A lone phenylalanine supplies the only aromatic ring in this patch of a bacterial CheY protein, or CheY-like receiver domain. It starts a helical stretch of small and branched hydrophobic residues, with acidic side chains and neighboring loops around it. Our binder is a 126-residue nanobody. Nothing here has been tested at the bench: the structures and all effects on binding come from a model.

Target sequence: MASPAKALNGLRILVVEDNFLAAEVIRVVLEDNGYTVVGPVGRVDDGVRLAEAEALDGAVLDVNLNGDRCFPIAETLRGRGVPFMFLTGYDSSSIPAELRDTQRLGKPILEQQLIDAIGDLLAG

Starting nanobody: QVQLQESGGGLVMTGGSLRLSCAVSGRTTRFLITAWFRQAPGKEREFVSGMIINGRSTYSADSVKDRFTISRDKTKNTVYLQMNSLKPEDTAVYYCAAEVAFRYRTIDDPEEYDYWGQGTQVTVSS

This is the structural model for those sequences.
């Protein structure tokens, strides 16, 4: 079923990613698979603003946002009951204990892996 | 297995136009990024133009912006580079490149790309 923003279909997925090319790749992959993308945005404060204000069905968060961590955004989403996953190419030792069960997708990004991960996220 | 083959190069006068083609065979998944690079004698390979997922977004180097256009023909599984207002400094071997796994490099970094063609020569005479 379409998300409200698409008026016909598409669940709403927040994308937070500071790398412009990565954000574009993720956005186009999600849109081609019927999702509505909220964002993309690259800054923690913008991510928190959208996580507080928007109707969301899920989120994709790069852990490292130009030297800042995405965890304030993740906490906002958790408080709202919005499922989310991390994009990471790094050791997860810096992830707070309460977020260590969060679904993760490794880099480099393959299209089918992203789509499968989002499907798993939203099914749970 | 994936193969890329360029064609359409040749000799052209300053101010002229050429259309390069990159035929793709053997592919089982779509490319996330397809790009053209060029290499003049004695120079490093440099980015010319690229597109994300069959033309959803396109990018070009400043030196060719407004003169070169990257595009795709879905029916022929072919990527094009339309080159207008050619200058002698555009003389180079032109390569097409493609990738299926995004590595968080920049679009102009040759190491982002999985697959490369053999190249086609473009010579612009004054």
């Amino acid at each position: 079923m379409a998300s409200p923003a698409k008026a016909l279909n598409g669940l709403r997925i927040l994308v937070v990613e500071d790398n412009f090319l990565a954000a574009e790749v993720i956005r186009v992959v999600l849109e081609d698979n019927g999702y509505t993308v909220v964002g993309p945005v690259g800054r923690v404060d913008d991510g928190v603003r959208l996580a507080e204000a928007e109707a969301l069905d899920g989120a994709v968060l790069d852990v490292n946002l130009n030297g800042d961590r995405c965890f304030p955004i993740a906490e906002t989403l958790r408080g709202r009951g919005v499922p989310f996953m991390f994009l990471t190419g790094y050791d997860s030792s810096s992830i707070p204990a309460e977020l260590r069960d969060t679904q993760r997708l490794g880099k480099p990004i393959l299209e089918q892996q992203l789509i499968d991960a989002i499907g798993d996220l939203l099914a749970g | 297995q994936v193969q890329l083959q360029e064609s359409g190069g040749g000799l052209v006068m300053t101010g002229g136009s050429l259309r390069l083609s990159c035929a793709v065979s053997g592919r089982t998944t779509r490319f996330l990024i397809t790009a053209w690079f060029r290499q003049a004698p004695g120079k490093e390979r440099e980015f010319v133009s690229g597109m994300i997922i069959n033309g959803r977004s396109t990018y070009s180097a400043d030196s060719v912006k407004d003169r070169f256009t990257i595009s795709r023909d879905k029916t022929k599984n072919t990527v094009y580079l339309q080159m207008n207002s050619l200058k002698p400094e555009d003389t180079a071997v032109y390569y097409c490149a493609a990738e299926v796994a995004f590595r968080y490099r920049t679009i102009d970094d040759p190491e982002e790309y999985d697959y490369w063609g053999q190249g086609t020569q473009v010579t612009v005479s004054s």

Numbering runs sequentially along each chain, without an antibody scheme. The phenylalanine is target F20, and it rests against nanobody Y59. All three of the nanobody's binding loops, CDR1, CDR2 and CDR3, reach the target. At each step, a script makes one or more swaps in the baseline, the best design so far, and the result is compared with that baseline.

## Step 1: A101D and T106F

What happens when CDR3 takes an aspartate and an aromatic ring together?

Prediction: Binding is much weaker. Nanobody A101 normally sits against target P108 and L110, while T106 only grazes target L21. The model cannot place the variant with confidence, so there are no new contacts to read. A charge beside that nonpolar loop could be costly, as could the bulky ring, but the two effects cannot be separated.

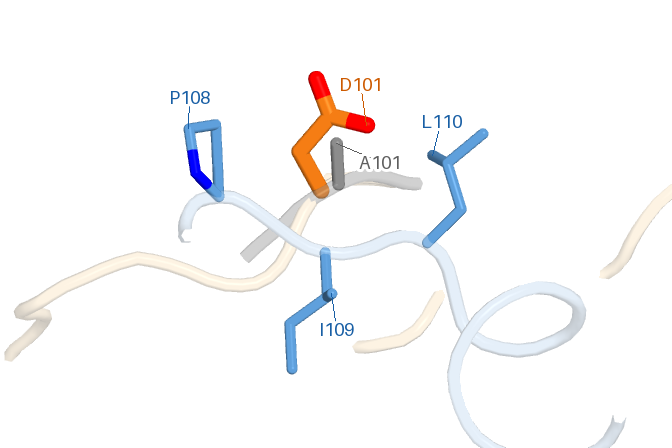
The A101D swap near target P108, I109 and L110, with the old side chain in gray, the new one in orange and target residues in blue. Dashes in these pictures mark polar contacts in a single prediction; only those that persist from model to model count as bonds in the text.

## Step 2: L32F

How does a larger hydrophobic residue fare in CDR1?

Prediction: L32F is strongly disfavored by the calculation. The leucine leans on target V25, and the phenylalanine reaches V29, I109, L110 and E111 as well. Those extra contacts do not explain the loss, though the ring may be crowding the space between helix and loop.

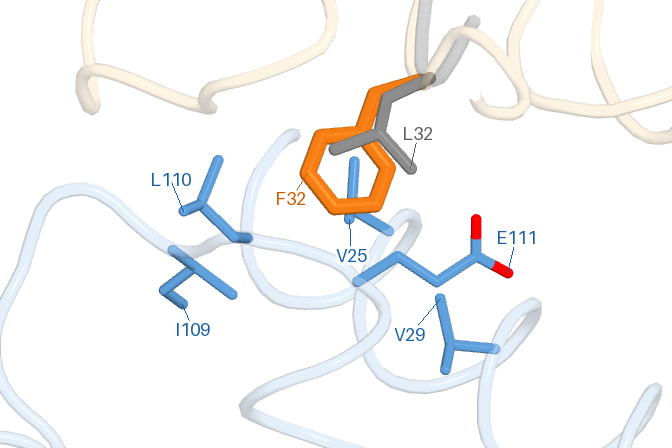
L32F among target V25, V29, I109, L110 and E111.

## Step 3: I33A

What if the next CDR1 residue shrinks to alanine?

Prediction: This is expected to be a much weaker binder. Nanobody I33 lies against target L21, and alanine keeps no lasting contact with the target. Nanobody F102 also loses L21. A few contacts form elsewhere, but they apparently cannot make up for uncovering this leucine.

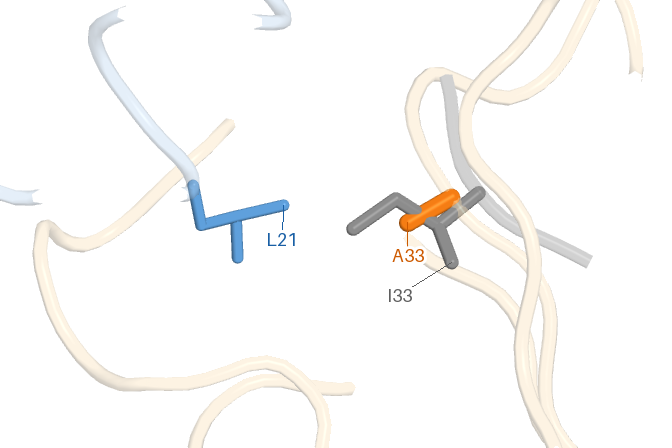
I33A beside target L21.

## Step 4: I53K and E112L

What comes of adding a lysine to CDR2 while replacing a CDR3 glutamate with leucine?

Prediction: Binding is stronger, and both swaps enter the baseline. Nanobody I53 touches only target V28. Lysine keeps that contact, extends along V29, and forms salt bridges with target D32 and E111, while nanobody R30 gives up its own bridge to D32. A long carbon chain with a charged tip suits a spot where nonpolar surface meets acids.

At position 112, the glutamate has no steady partner and the leucine just brushes target L21. The lysine's contacts are more striking, but neither swap is tried alone, so the credit belongs to the pair.

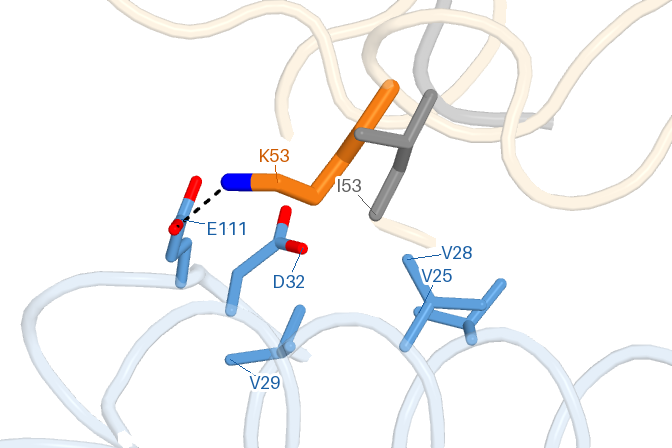
I53K with target V25, V28, V29, D32 and E111.

## Step 5: F102I

How does a branched side chain compare with the ring at CDR3 position 102?

Prediction: The calculation favors F102I, which joins the baseline. The phenylalanine touches target L21, A22, V25 and I109. Isoleucine keeps all but L21 and preserves the backbone-to-backbone hydrogen bond with I109. Meanwhile, nanobody L112 settles against L21, and K53 loses some packing but retains its salt bridges. The smaller hydrophobic shape may simply sit more comfortably between helix and loop.

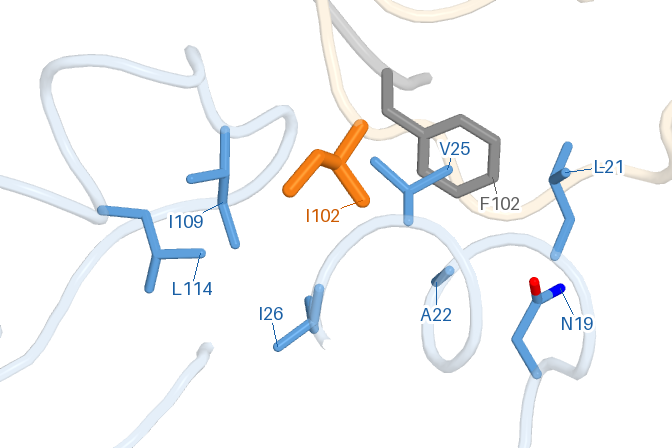
F102I amid target N19, L21, A22, V25, I26, I109 and L114.

## Step 6: I33R

What does arginine do at CDR1 position 33?

Prediction: Binding is far weaker. In the current baseline, I33 covers target L21 and V25; with arginine, no reliable bound arrangement emerges. Taken with the alanine result, this suggests that the position needs enough nonpolar bulk to cover the helix, without a charge.

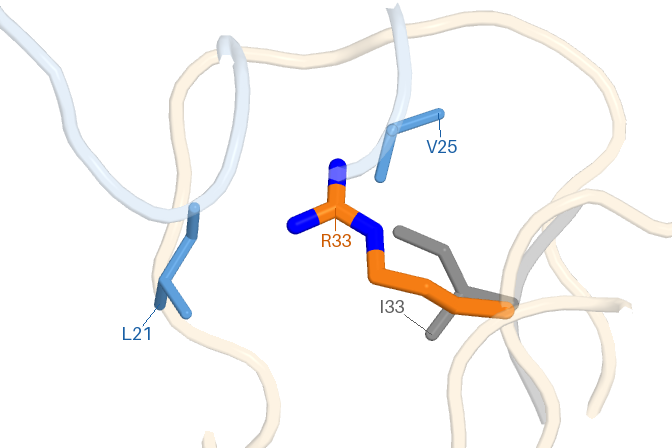
I33R next to target L21 and V25.

## Step 7: T34S

Does removing a methyl group from CDR1 position 34 matter?

Prediction: Binding is essentially unchanged, and the baseline keeps threonine. Neither side chain stays in contact with the target, so this small swap has little at the interface to disturb.

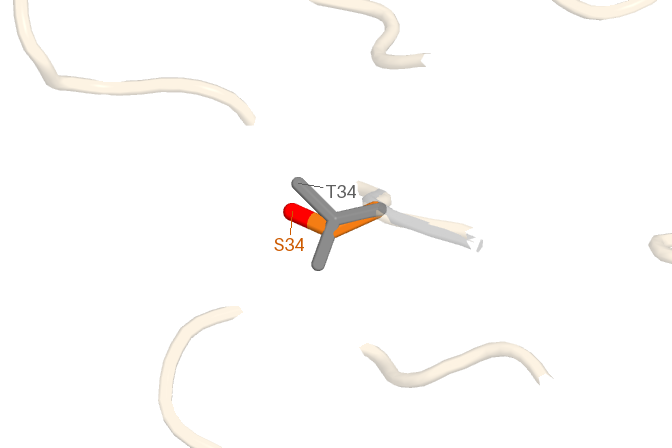
T34S, with no target residue near enough to be drawn.

## Step 8: L32S

What about a small polar residue at CDR1 position 32?

Prediction: A much weaker binder is expected. The leucine now rests on target V25 and E111, whereas serine hardly reaches V25. Nanobody K53 also loses its salt bridge to target D32. With phenylalanine disfavored too, the space seems to call for an intermediate size.

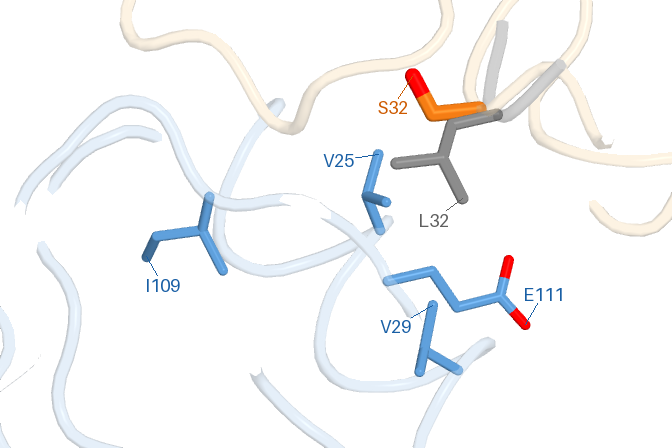
L32S with target V25, V29, I109 and E111.

## Step 9: A101P

How does proline fare at CDR3 position 101?

Prediction: Binding is weaker. Nanobody A101 now lightly touches target P108, I109 and L110. Proline presses more firmly on P108, but the salt bridge between nanobody R30 and target E111 disappears. Proline restricts the backbone, which may be awkward right beside I102 and its hydrogen bond.

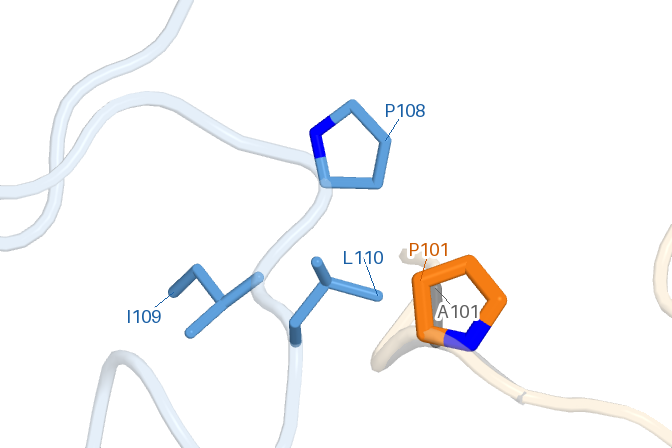
A101P along target P108, I109 and L110.

## Step 10: I102K

What happens with lysine at CDR3 position 102?

Prediction: The calculation heavily disfavors it. Nanobody I102 nestles among target A22, V25 and I109, and the lysine variant has no dependable docked position. Both phenylalanine and isoleucine offer nonpolar surface here, while lysine would probably have to bury its charge.

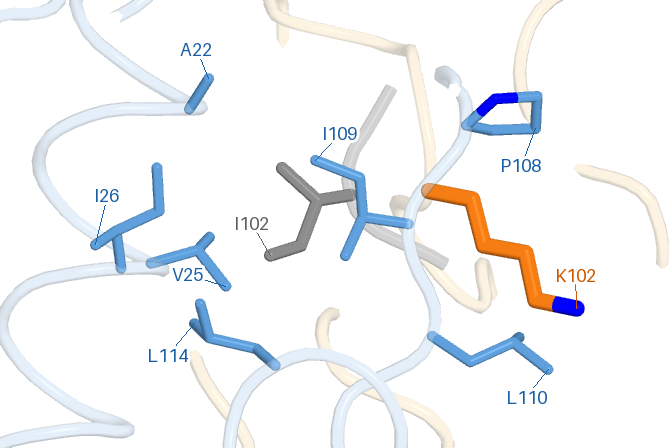
I102K laid onto the earlier design's pose, with target A22, V25, I26, P108, I109, L110 and L114.

## Step 11: V100I

Does one more carbon at CDR3 position 100 make a difference?

Prediction: Binding stays about the same, so valine remains. It skims target L110 and E111, while isoleucine makes fuller contact with L110. That extra touch brings no clear benefit, perhaps because it lies at the edge of the interface.

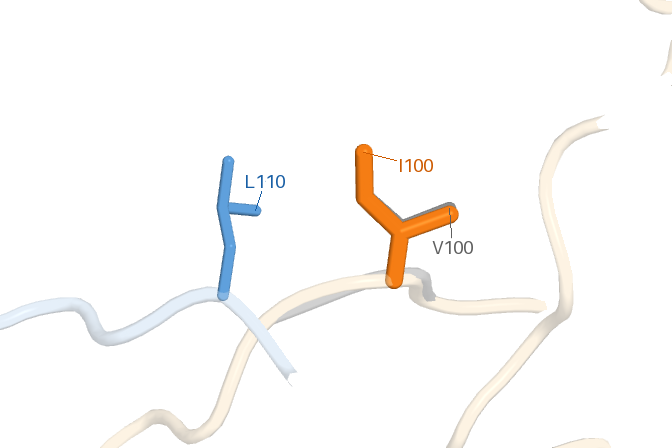
V100I beside target L110.

## Step 12: I107T

What if CDR3 position 107 keeps its branch but becomes polar?

Prediction: I107T is expected to bind far more weakly. Both side chains meet target L21, but the surroundings change: nanobody I102 loses target A22, and nanobody Y104 loses its packing and hydrogen bond with target E17. The isoleucine may therefore support the shape of CDR3 as well as cover L21.

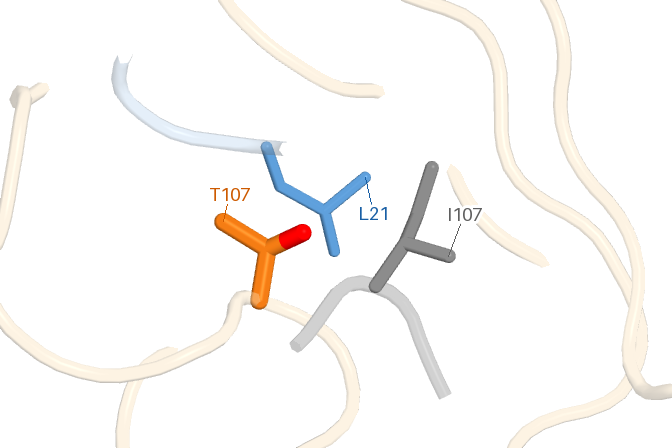
I107T against target L21.

## Step 13: T106S

How does serine compare with threonine at CDR3 position 106?

Prediction: The calculation has no real preference, and the baseline stands. Either residue makes only glancing contact with target L21, so the threonine's methyl group seems to contribute little.

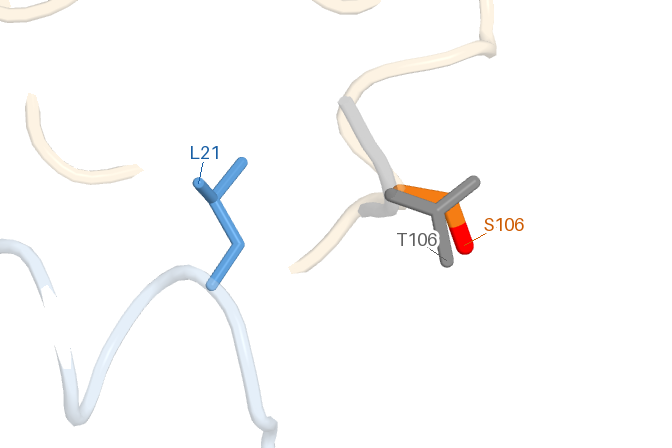
T106S near target L21.

## Step 14: L32D

What does an acid do at CDR1 position 32?

Prediction: Binding is much weaker. Like leucine, the aspartate touches target V25, but it puts a negative charge close to target E111. Nanobody I52 also loses contact with target V28. Repulsion probably adds to the loss of nonpolar surface. Across the three swaps here, leucine appears to offer the best match in both size and chemistry.

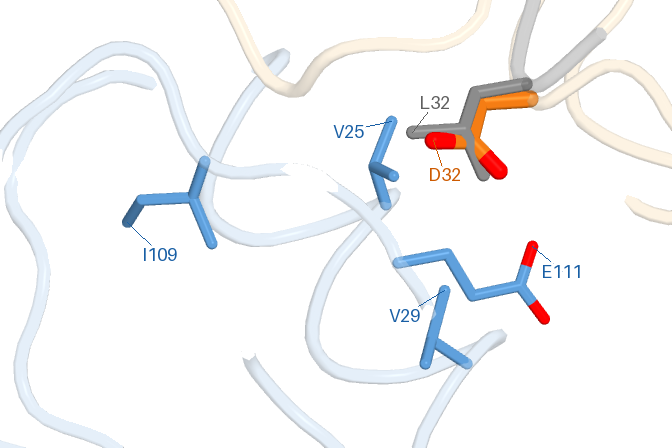
L32D among target V25, V29, I109 and E111.

## Step 15: Y104D

What follows when the tyrosine at CDR3 position 104 becomes aspartate?

Prediction: This is expected to be a stronger binder, and it becomes the baseline. The tyrosine hydrogen-bonds to target E17 and lies against E17, N19, A22 and K107. Aspartate gives up most of that, keeping K107 and forming a salt bridge with it. Nearby, nanobody V100 and A101 close in on target L110 and P108, respectively, and K53 regains its packing with target E111.

The aspartate also sits near two target acids, E17 and D62, which should be a cost. The salt bridge and the closer fit elsewhere plausibly outweigh it.

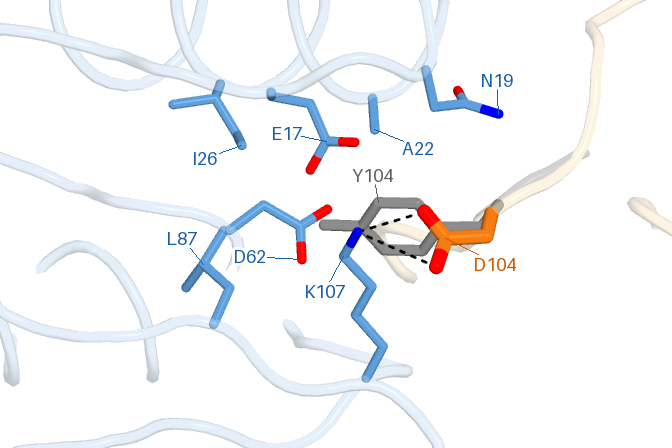
Y104D with target E17, N19, A22, I26, D62, L87 and K107.

## Step 16: R30K and R56Y

What happens when two arginines, one in CDR1 and one in CDR2, change together?

Prediction: Binding is about level with the baseline, and neither swap is kept. Nanobody R30 forms a salt bridge with target E111, which lysine only just reaches. Nanobody R56 pairs with target D32; tyrosine instead hydrogen-bonds to it and lies against both D32 and V28. The swaps could each be neutral, or they could cancel out.

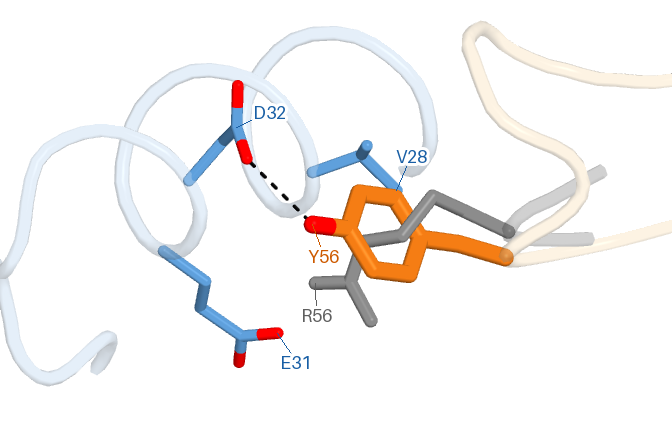
R56Y beside target V28, E31 and D32.

## Step 17: K53R

How does arginine compare with lysine at CDR2 position 53?

Prediction: There is little change in binding, so lysine stays. Arginine preserves the salt bridges to target D32 and E111 but lacks the lysine's packing against V28 and E111. The shared positive charge seems to matter more than the exact shape.

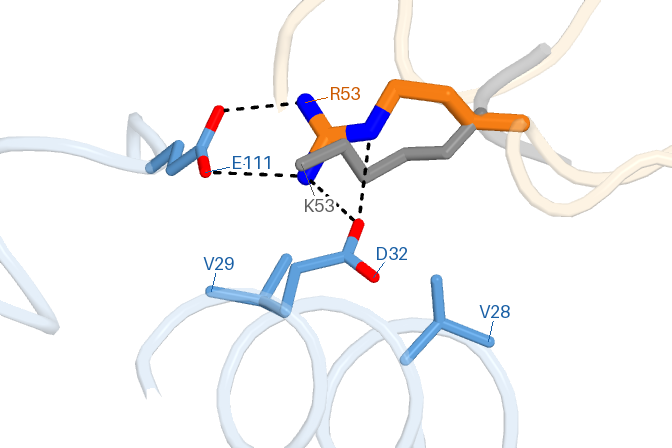
K53R with target V28, V29, D32 and E111.

## The resulting design

The best design is the one from step 15, carrying I53K, F102I, Y104D and E112L. Its predicted binding is much stronger than that of the starting nanobody, and the model is confident about its interface.

Final nanobody: QVQLQESGGGLVMTGGSLRLSCAVSGRTTRFLITAWFRQAPGKEREFVSGMIKNGRSTYSADSVKDRFTISRDKTKNTVYLQMNSLKPEDTAVYYCAAEVAIRDRTIDDPELYDYWGQGTQVTVSS

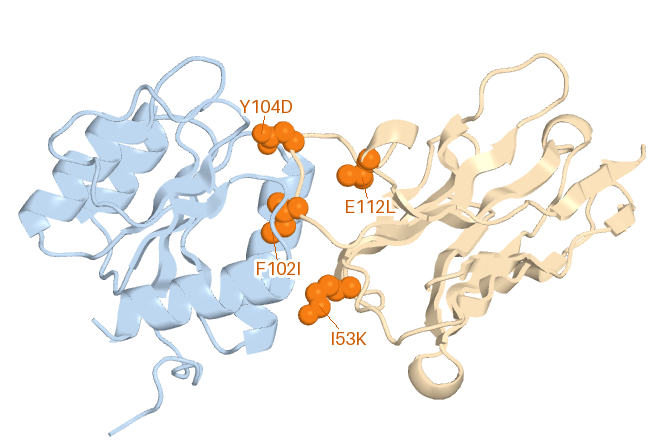
The whole final complex, with the target in pale blue, the nanobody in pale orange and side chains that differ from the start as orange spheres.

## What this target wants

The predictions favor medium-sized, nonpolar side chains over target L21, A22 and V25. Nanobody L32, I33, I102 and I107 carry this core, with I52 and L112 alongside and Y59 on target F20. At position 102, isoleucine is preferred to phenylalanine, and both keep a backbone hydrogen bond to target I109. Next door, alanine at 101 is favored over proline.

Around the core, the favored designs pair charges. Lysine or arginine at nanobody position 53 bridges target D32 and E111, and aspartate at 104 meets target K107 despite the acids nearby. Modest swaps at nanobody positions 34, 100 and 106 make little predicted difference.

The calculation argues against putting a charge at nanobody position 32, 33 or 102, trimming 32, 33 or 107 to a small or polar residue, and placing phenylalanine at 32. A longer list of contacts is a poor guide on this surface, where the predictions favor side chains that match the available space and leave their charges beside an opposite partner.